Scientist: The target is a fimbrial protein from Enterobacteriaceae: MKKSILASVIALGMVSGLAQAAGNEVQFVGSVVATTCDLEASGTGSDAGLVKNIIELGQTKINTPGKEVTFAFKPVNNAQNQQNQQNCEQLAGSNSKVVLTWNSNAFDGQNGLGAISGAASDAFVTVQALNADTNNNVVMLTSGDSQEFAAAKLASDGLQYKAQLVGKTQPGDFQTASKFTVHYK

The starting antibody Fv is: VH: QVQLVQSGAEVKKPGASVKLSCKASGYGLTKVKAHWVRQAPGQSLEWLGWIRPNSDKAQYSQKFQDRVTITRDTSARTSYMELSSLRSGDTAVYFCARPLLNPLSNYFAYWGKGTLVTVSS VL: DIQMTQSPDSLAVSLGERATINCKSSQSLFFGYNKKDQLAWYQQKPGQPPKVLIYWASNRASGVPDRFSASGSGTDFTLTISSLQAADVAVYYCHQSLSSAPTFGQGTKVEIK

Modelled complex:
């Protein structure tokens, strides 16, 4: 049995629509697709993490940018989901575009993703795409920011990003998060 | 096109509270922190606090943290500042202010016209 | 909190002459990420809100005349009006945004002599 659109919607589509609409508008966002490709994020090369969708940024000093950590969204590939690999290959062979939309209450319009927890309360994380067709090499500042990629990248390097923790005036632990939504066009 | 519209002047007695509003119009102003700043007659500007555009996370001036609360109604594009336990020294013009929607542009590019709060017995 | 101290508290300058305002911070305003000092200058005329003149210590904001210039780094900053005009009579404030609790200097009143 094919991995259902339900599993793709649970992993990806259900997190979209967290942005509040301006004015007298409520946004309801999601996707309906003929074929879906489930994605997961992990560090690349020497930045590879042990846990999917967790990007380890290391340590930095007060008033100091940390190291740039590269990561990529790639097809989920496990023994229980062989159909996902085939779906991703089908999309990668098409003229489709992949749009990745980011939503977080931690975006602040100036820095990027601010702290959700930890004593380093004025630190922030910058996130930017490295191989997008739109908004490439642009630090995301607001909830709803998106990047568009050629679907062919799902069969090669993945949808590539870099992240960087930037220390300000407060030391301590730091954690932030963003939801992502994937749709194909 | 871009502006911050503040609520009207208030006259209050000592011990009361005041809640001021600041409505943002124009693209981008609802995506940045909302700041509040006050100025007593003949005095300097005093920062009171800010609130995030997308959550209830706020930070307050140490001097005012026990008496100030900043809230938001994102659907109305409005920030609120409430100051409690008013005293005569709280007589001031209260401004809302916002930075640009630009990387690391944390200076206050946009200001409301101010709301005069008078505290008198 | 980062304290901001301006000098002088007031100054009187003849039309067409140079006005110089100093601002000192209690700690460096240099931000290692963008390599800019997080210092702004504002002009405030009576009955009006402040208006930004300078950001990142030396960058003129859009629409600000080139007679306004600023310099400095670390803890010491200067605003200069190269040729004072009647429209420049105002109170001037420096402002730090390095910390998440931004603070203002006490202000400098500029008058025509």
């Amino acid at each position: 049995m094919k991995k259902s659109i339900l599993a793709s919607v649970i992993a990806l589509g259900m997190v979209s629509g967290l942005a509040q609409a301006a004015g007298n508008e409520v946004q309801f966002v999601g996707s309906v697709v003929a074929t879906t490709c489930d994605l997961e994020a992990s560090g690349t090369g020497s930045d590879a993490g042990l846990v999917k969708n967790i990007i380890e940024l290391g340590q930095t000093k007060i008033n100091t940018p940390g190291k740039e950590v590269t990561f990529a969204f790639k097809p989920v590939n496990n023994a229980q989901n062989q159909q996902n690999q085939q779906n991703c290959e089908q999309l990668a062979g098409s003229n489709s575009k992949v749009v990745l939309t980011w939503n977080s209450n931690a975006f602040d319009g100036q820095n990027g993703l601010g702290a959700i927890s930890g004593a380093a309360s004025d630190a922030f994380v910058t996130v930017q795409a490295l191989n997008a067709d739109t908004n490439n090499n642009v630090v995301m500042l607001t909830s709803g920011d998106s990047q568009e990629f050629a679907a062919a990248k799902l069969a090669s390097d993945g949808l590539q990003y870099k992240a960087q923790l930037v220390g300000k005036t407060q030391p301590g632990d730091f954690q932030t998060a963003s939801k992502f939504t994937v749709h194909y066009k | 096109q871009v502006q911050l519209v503040q609520s009207g002047a208030e006259v209050k007695k000592p011990g009361a509270s005041v809640k001021l509003s600041c409505k943002a119009s124009g693209y981008g102003l609802t995506k940045v922190k909302a700041h509040w700043v006050r100025q007593a007659p003949g005095q300097s500007l005093e920062w009171l606090g800010w609130i995030r555009p997308n959550s209830d996370k706020a930070q307050y001036s140490q001097k005012f943290q026990d008496r100030v609360t900043i809230t938001r109604d994102t659907s109305a594009r409005t920030s609120y500042m409430e100051l409690s336990s008013l005293r005569s020294g709280d007589t001031a013009v209260y401004f809302c202010a916002r930075p640009l929607l630009n990387p690391l542009s944390n200076y206050f590019a946009y200001w409301g016209k101010g709301t005069l709060v008078t505290v008198s017995s | 909190d980062i304290q901001m101290t301006q000098s002088p508290d007031s100054l009187a300058v003849s039309l067409g002459e140079r006005a110089t305002i100093n601002c000192k911070s209690s700690q460096s305003l240099f931000f290692g990420y963008n390599k800019k000092d997080q210092l702004a200058w504002y002009q405030q005329k009576p009955g009006q809100p402040p208006k930004v003149l300078i950001y990142w210590a030396s960058n003129r904001a859009s629409g600000v005349p080139d007679r306004f210039s600023a310099s400095g780094s670390g803890t010491d900053f200067t605003l200069t009006i190269s040729s004072l005009q009647a429209a420049d009579v105002a109170v001037y404030y420096c402002h730090q945004s390095l910390s998440s609790a931004p603070t203002f200097g006490q202000g400098t009143k500029v008058e025509i002599k």

Where do they meet?

Colleague: The structures and binding changes here are all predictions, not measurements. Numbering is sequential along each chain; antibody residues carry VH or VL, and the others are the target's. The VH loops gather around the target's Asn105 to Ala115 loop, plus Leu141 and Thr142. VL CDR-L1 lies against strand residues Pro65, Phe124, Thr126 and Val166. This design is our first template.

Scientist: What is your estimate for VH arginine 52 to lysine with VL tyrosine 33 to threonine?

Colleague: It likely impairs binding greatly. In the template, VH Arg52 hydrogen-bonds to the Ala115 backbone and VL Tyr33 covers the strand patch. Shortening both may remove needed contacts, but the candidate has no reliable pose, and neither substitution can be singled out.

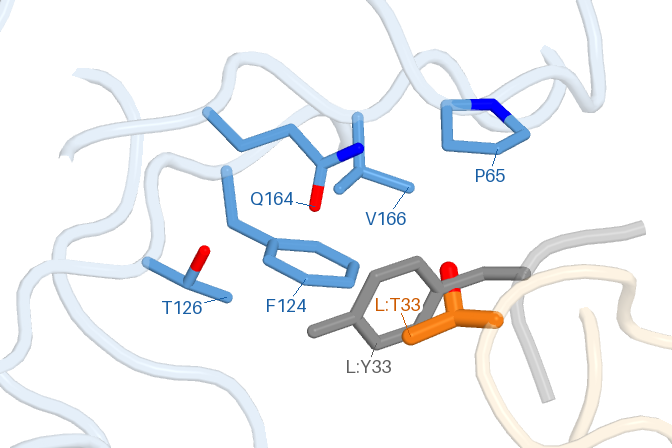
VL tyrosine 33 to threonine, overlaid on the template near Pro65, Phe124 and Val166, with the old side chain gray, the new orange and target residues blue. Each close-up shows one of several predicted models, with close polar atoms joined by dashes; the description keeps to bonds found in a majority of the models.

Scientist: Does VH serine 105 to asparagine weaken or strengthen the association?

Colleague: It is predicted to weaken it. The serine only grazes Gln110. Perhaps CDR-H3 has little room for a larger side chain, though the candidate's placement is too uncertain to tell.

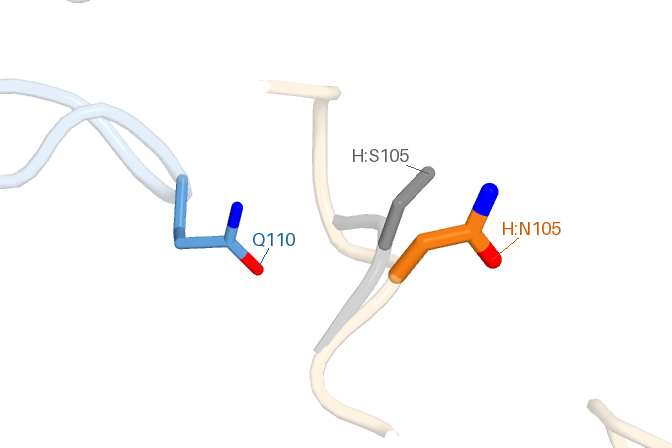
VH serine 105 to asparagine, beside Gln110.

Scientist: Is the binder improved by VL serine 97 to asparagine?

Colleague: It appears not; predicted binding hardly changes. Either side chain just brushes Lys168, so this polar swap seems peripheral. VH Val32 loses contact with Gln110 at no evident cost.

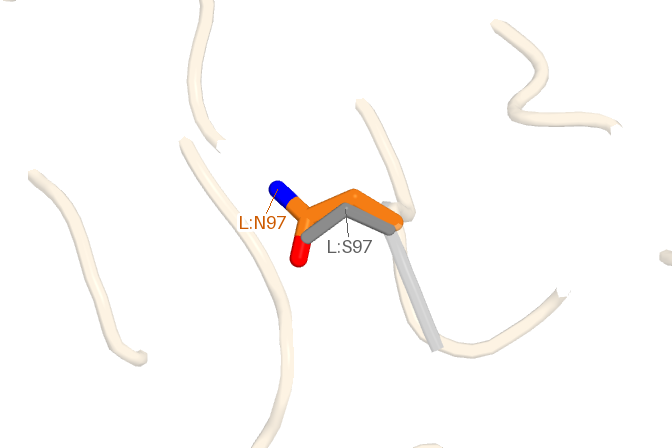
VL serine 97 to asparagine, with no target residue close enough to show.

Scientist: Does VH asparagine 54 to leucine make it stickier?

Colleague: No, about equally sticky in the prediction. Leucine rests against Asn105 just as asparagine does. Added hydrophobicity apparently buys nothing when it reaches no new surface.

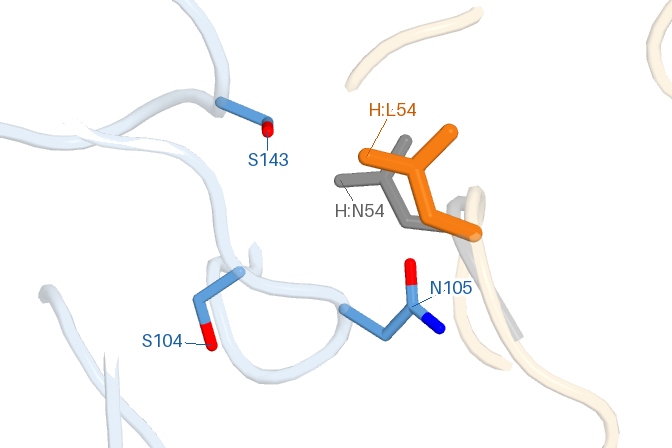
VH asparagine 54 to leucine, overlaid near Ser104, Asn105 and Ser143.

Scientist: Would VH asparagine 54 to tyrosine count as affinity-maturing?

Colleague: Yes, predicted affinity rises greatly. Tyrosine keeps Asn105, extends to Phe107, Thr142 and Ser143, and hydrogen-bonds to the Ser143 backbone. A broad ring with a polar tip seems to bridge two target loops in a way leucine cannot. VH Lys57 also gains a hydrogen bond to the Ala115 backbone. This candidate becomes the template.

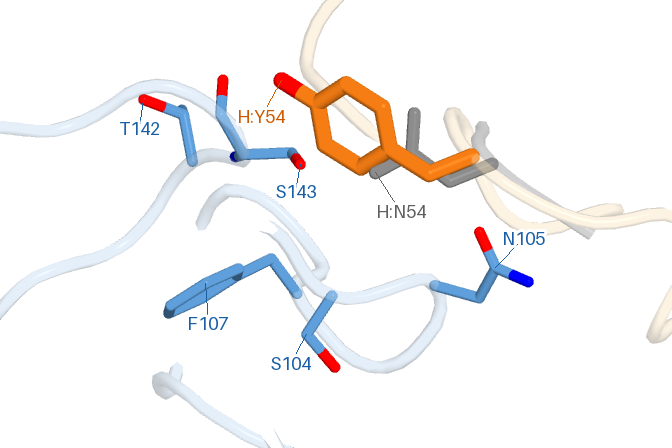
VH asparagine 54 to tyrosine, among Asn105, Phe107, Thr142 and Ser143.

Scientist: How would you estimate VL proline 102 to tryptophan?

Colleague: It likely improves binding. Neither residue makes lasting contact with the target, but VH Lys33 now forms a salt bridge with Asp108. The bulky ring may act indirectly by resettling the antibody's loops. The template takes this substitution too.

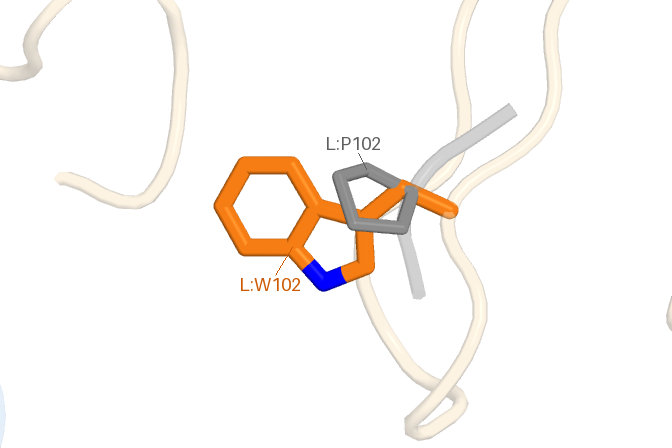
VL proline 102 to tryptophan, with no target residue within drawing range.

Scientist: Is the association weaker or stronger with VH leucine 101 to tyrosine?

Colleague: Much weaker, by prediction. Leucine lies against Gly109 and Thr142. Tyrosine keeps Gly109, reaches Leu141 and hydrogen-bonds to Thr142, while VH Ser105 and VH Asn106 gain bonds to Gln110. However, the bonds from VH Tyr54 to Ser143 and from VH Leu100 to Gln110 disappear. The larger ring probably disturbs neighbors worth more than the new contacts.

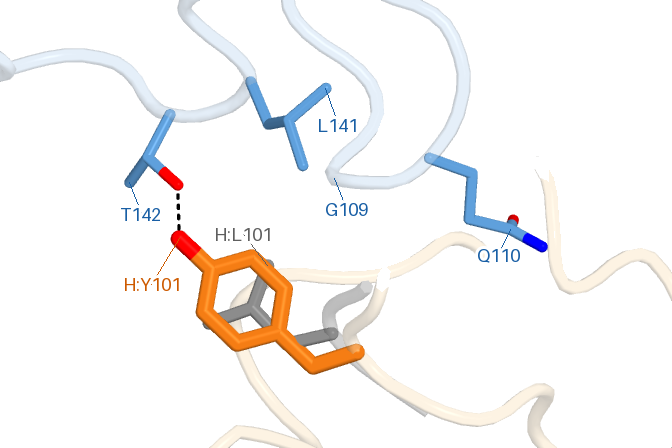
VH leucine 101 to tyrosine, near Gly109, Leu141 and Thr142.

Scientist: Is the binder improved by VL glycine 32 to leucine with VL tyrosine 33 to methionine?

Colleague: It appears not; predicted binding worsens. The glycine's backbone hydrogen bond to Asn63 gives way to glancing contacts. Methionine keeps Pro65 and Val166 but misses Phe124 and Thr126. Either loss could be responsible.

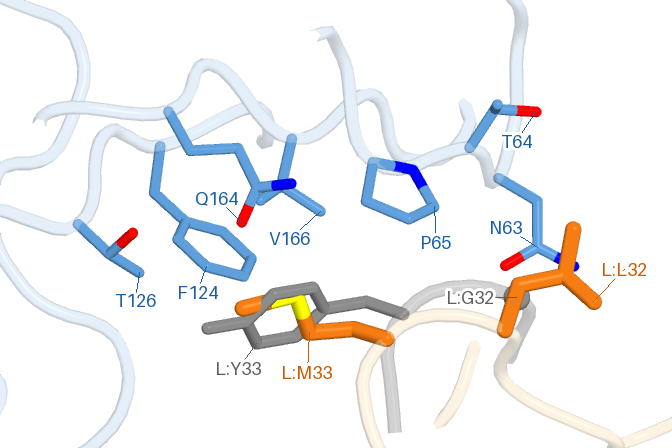
VL glycine 32 to leucine and VL tyrosine 33 to methionine, near Asn63, Pro65, Phe124 and Val166.

Scientist: Is it stickier with VH leucine 104 to phenylalanine?

Colleague: No, far less sticky in the model. Phenylalanine preserves the backbone bond to Gln110 and the contact with Asn111, and adds Phe124. But VL Tyr33 loses Phe124, which suggests that the two antibody rings compete for the same surface.

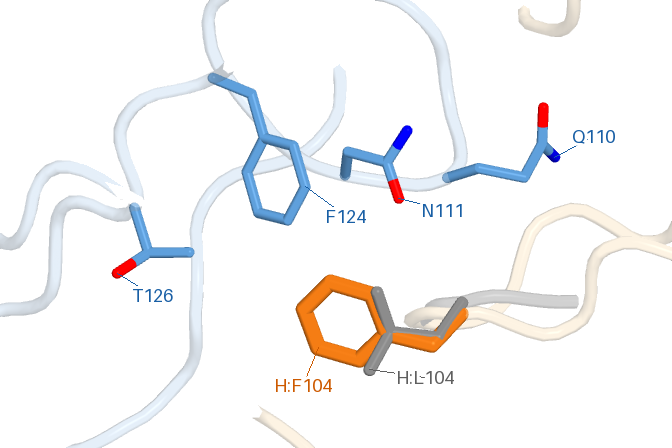
VH leucine 104 to phenylalanine, near Gln110, Asn111 and Phe124.

Scientist: Would VL tyrosine 33 to glutamine mature affinity?

Colleague: No, it sharply erodes predicted affinity. Glutamine retains only Val166, giving up Pro65, Phe124 and Thr126. VH Leu104 picks up Phe124 without making good the loss. This largely nonpolar patch seems to suit a flat ring better than a flexible amide.

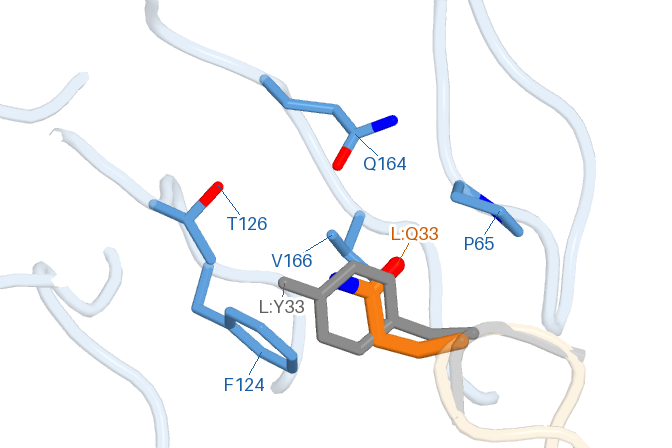
VL tyrosine 33 to glutamine, facing Pro65, Phe124, Thr126 and Val166.

Scientist: What do you estimate for VL serine 100 to asparagine?

Colleague: It likely maintains binding. Serine skims Asp122, Thr169 and Gln170, whereas asparagine settles against Gln170. Meanwhile VL Leu98 loses its backbone bond to Lys168, so gain and loss may cancel. The template keeps serine.

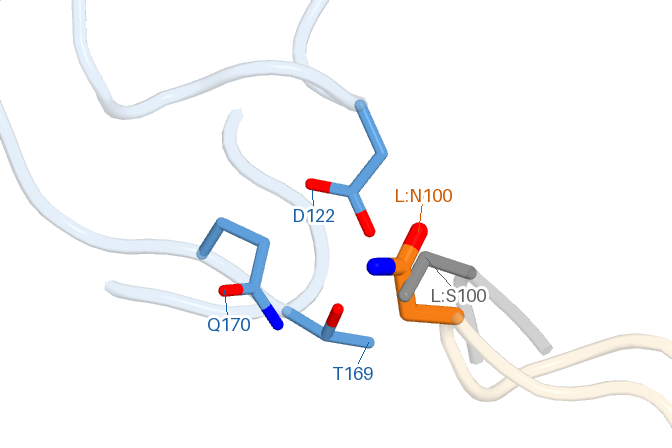
VL serine 100 to asparagine, near Asp122, Thr169 and Gln170.

Scientist: Does VL phenylalanine 31 to tyrosine with VL tyrosine 33 to glutamine weaken or strengthen the association?

Colleague: It is expected to weaken it greatly. In the template, VL Phe31 lies against Phe124, Val166 and Lys168, sharing the patch with VL Tyr33. The candidate gives no dependable pose. Since the glutamine is so costly alone, this tells us little about the added hydroxyl.

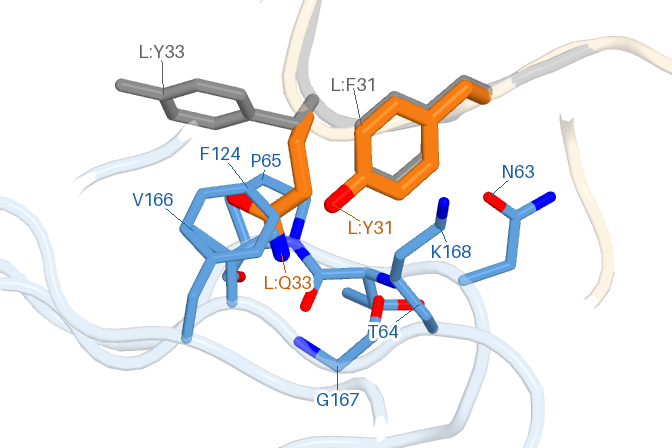
VL phenylalanine 31 to tyrosine and VL tyrosine 33 to glutamine, overlaid on the template near Pro65, Phe124, Val166 and Lys168.

Scientist: Is the binder improved by VH tyrosine 54 to asparagine?

Colleague: It appears not; computed binding worsens. Restoring asparagine leaves only Asn105, dropping Phe107, Thr142 and Ser143 along with the hydrogen bond. VH Val32 gains Gly109, but the tyrosine's reach still seems to matter more.

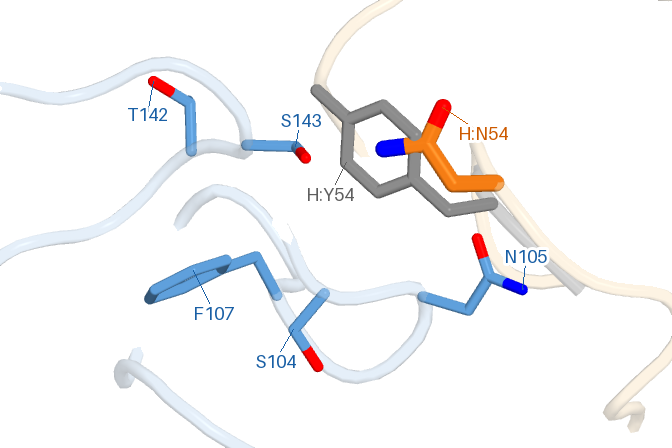
VH tyrosine 54 to asparagine, near Asn105, Phe107 and Ser143.

Scientist: Does VH asparagine 102 to serine with VH proline 103 to histidine make it stickier?

Colleague: Yes, it is predicted to be stickier. Where asparagine has only light contacts, serine forms a backbone-to-backbone hydrogen bond with Gly109. Histidine keeps proline's contact with Leu141, adds Asn111 and Val139, and bonds to the Gln110 backbone, although VH Leu104 gives up Asn111. The pair seems to satisfy more of the target loop's exposed backbone, but the credit cannot be divided. Both enter the template.

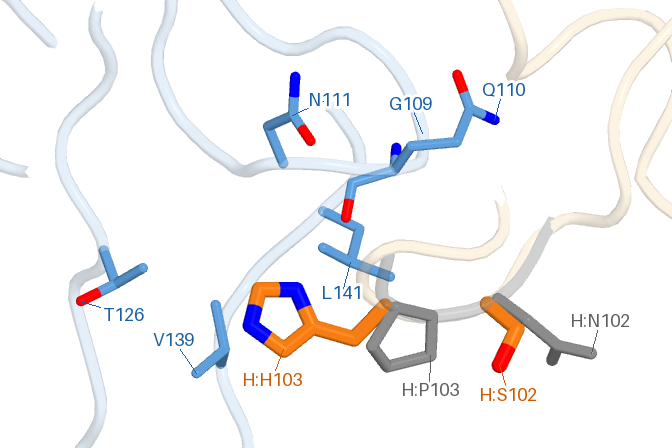
VH asparagine 102 to serine and VH proline 103 to histidine, near Gly109, Gln110, Val139 and Leu141.

Scientist: Would VH tyrosine 54 to arginine with VL phenylalanine 31 to leucine be affinity-maturing?

Colleague: No, it erodes modelled affinity. Arginine touches Asn105 and hydrogen-bonds to Ser143, but misses Phe107 and Thr142. Leucine leaves Phe124, Val166 and Lys168 for Asn63, and nearby contacts shift. Losing either ring could explain the decline.

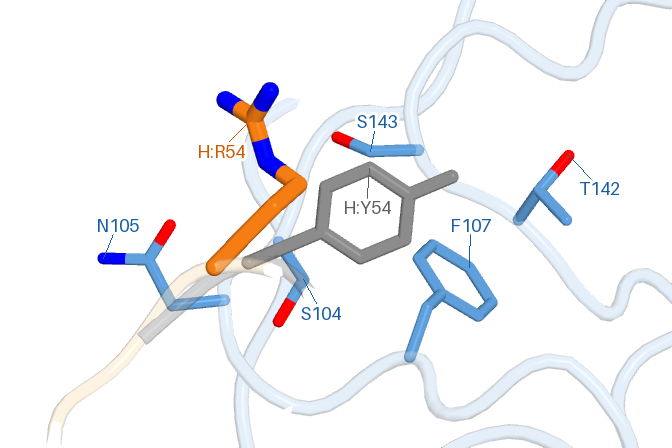
VH tyrosine 54 to arginine, near Asn105, Phe107, Thr142 and Ser143.

Scientist: What is your estimate for VH lysine 33 to arginine with VH arginine 52 to proline?

Colleague: It likely impairs binding severely. The template's contacts at stake are the Asp108 salt bridge and the bond to Ala115. Arginine keeps the charge for the former, while proline cannot donate the latter. With no trustworthy pose for the pair, the cause stays open.

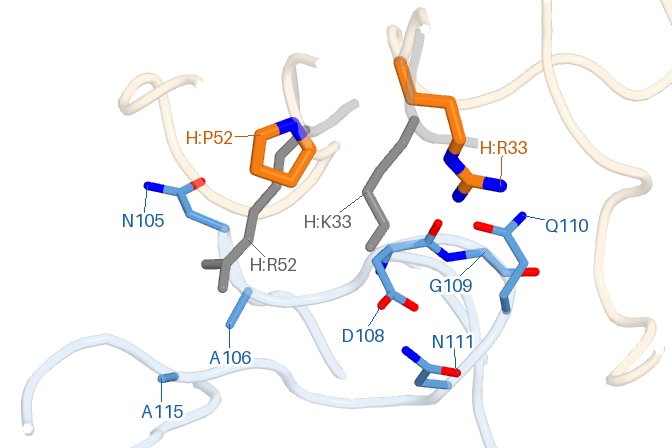
VH lysine 33 to arginine and VH arginine 52 to proline, overlaid on the template near Asp108 and Ala115.

Scientist: Does VH proline 53 to leucine weaken or strengthen the association?

Colleague: The prediction has it much weaker. Proline sits against Asp108, whereas leucine finds no stable contact. VH Arg52 gains Ala106, but VH Tyr54 loses Phe107, Thr142 and its bond to Ser143. The rigid proline probably holds CDR-H2 in the shape that positions the tyrosine.

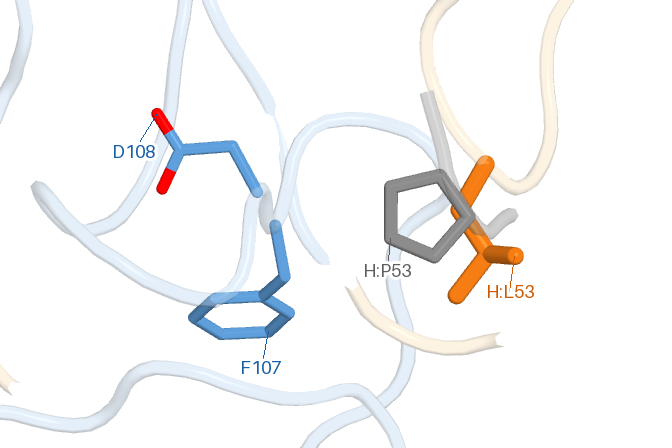
VH proline 53 to leucine, near Phe107 and Asp108.

Scientist: Which design comes out best overall?

Colleague: The current template, with VH Tyr54, VH Ser102, VH His103 and VL Trp102. It has a confidently modelled interface and is predicted to bind far better than the start: VH: QVQLVQSGAEVKKPGASVKLSCKASGYGLTKVKAHWVRQAPGQSLEWLGWIRPYSDKAQYSQKFQDRVTITRDTSARTSYMELSSLRSGDTAVYFCARPLLSHLSNYFAYWGKGTLVTVSS VL: DIQMTQSPDSLAVSLGERATINCKSSQSLFFGYNKKDQLAWYQQKPGQPPKVLIYWASNRASGVPDRFSASGSGTDFTLTISSLQAADVAVYYCHQSLSSAWTFGQGTKVEIK

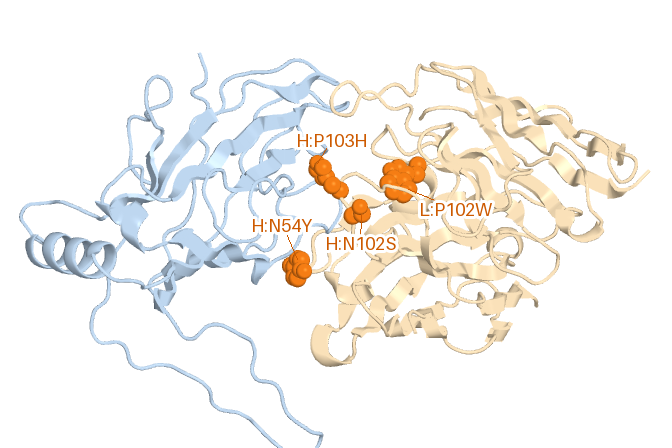
The final complex, with the target pale blue, the antibody pale orange and side chains differing from the start as orange spheres.

Scientist: So what does this target want from a binder?

Colleague: The predictions favor an aromatic side chain with a polar tip at VH 54, spanning Asn105, Phe107 and Ser143, with VH Pro53 beside it. They favor hydrogen bonds to the backbone of Gly109 and Gln110, as the VH Ser102 and VH His103 pair provides. On the strand patch they favor VL Tyr33, with VL Phe31 alongside. VL Trp102 seems to help indirectly.

The best model also keeps positive side chains at VH 33, facing Asp108, and VH 52, facing Ala115, though neither is varied alone. The predictions argue against aromatic replacements for the leucines at VH 101 and VH 104, asparagine at VH 105, and giving up the ring at VL 33. Here, a new contact seems worth little if it displaces a good one nearby.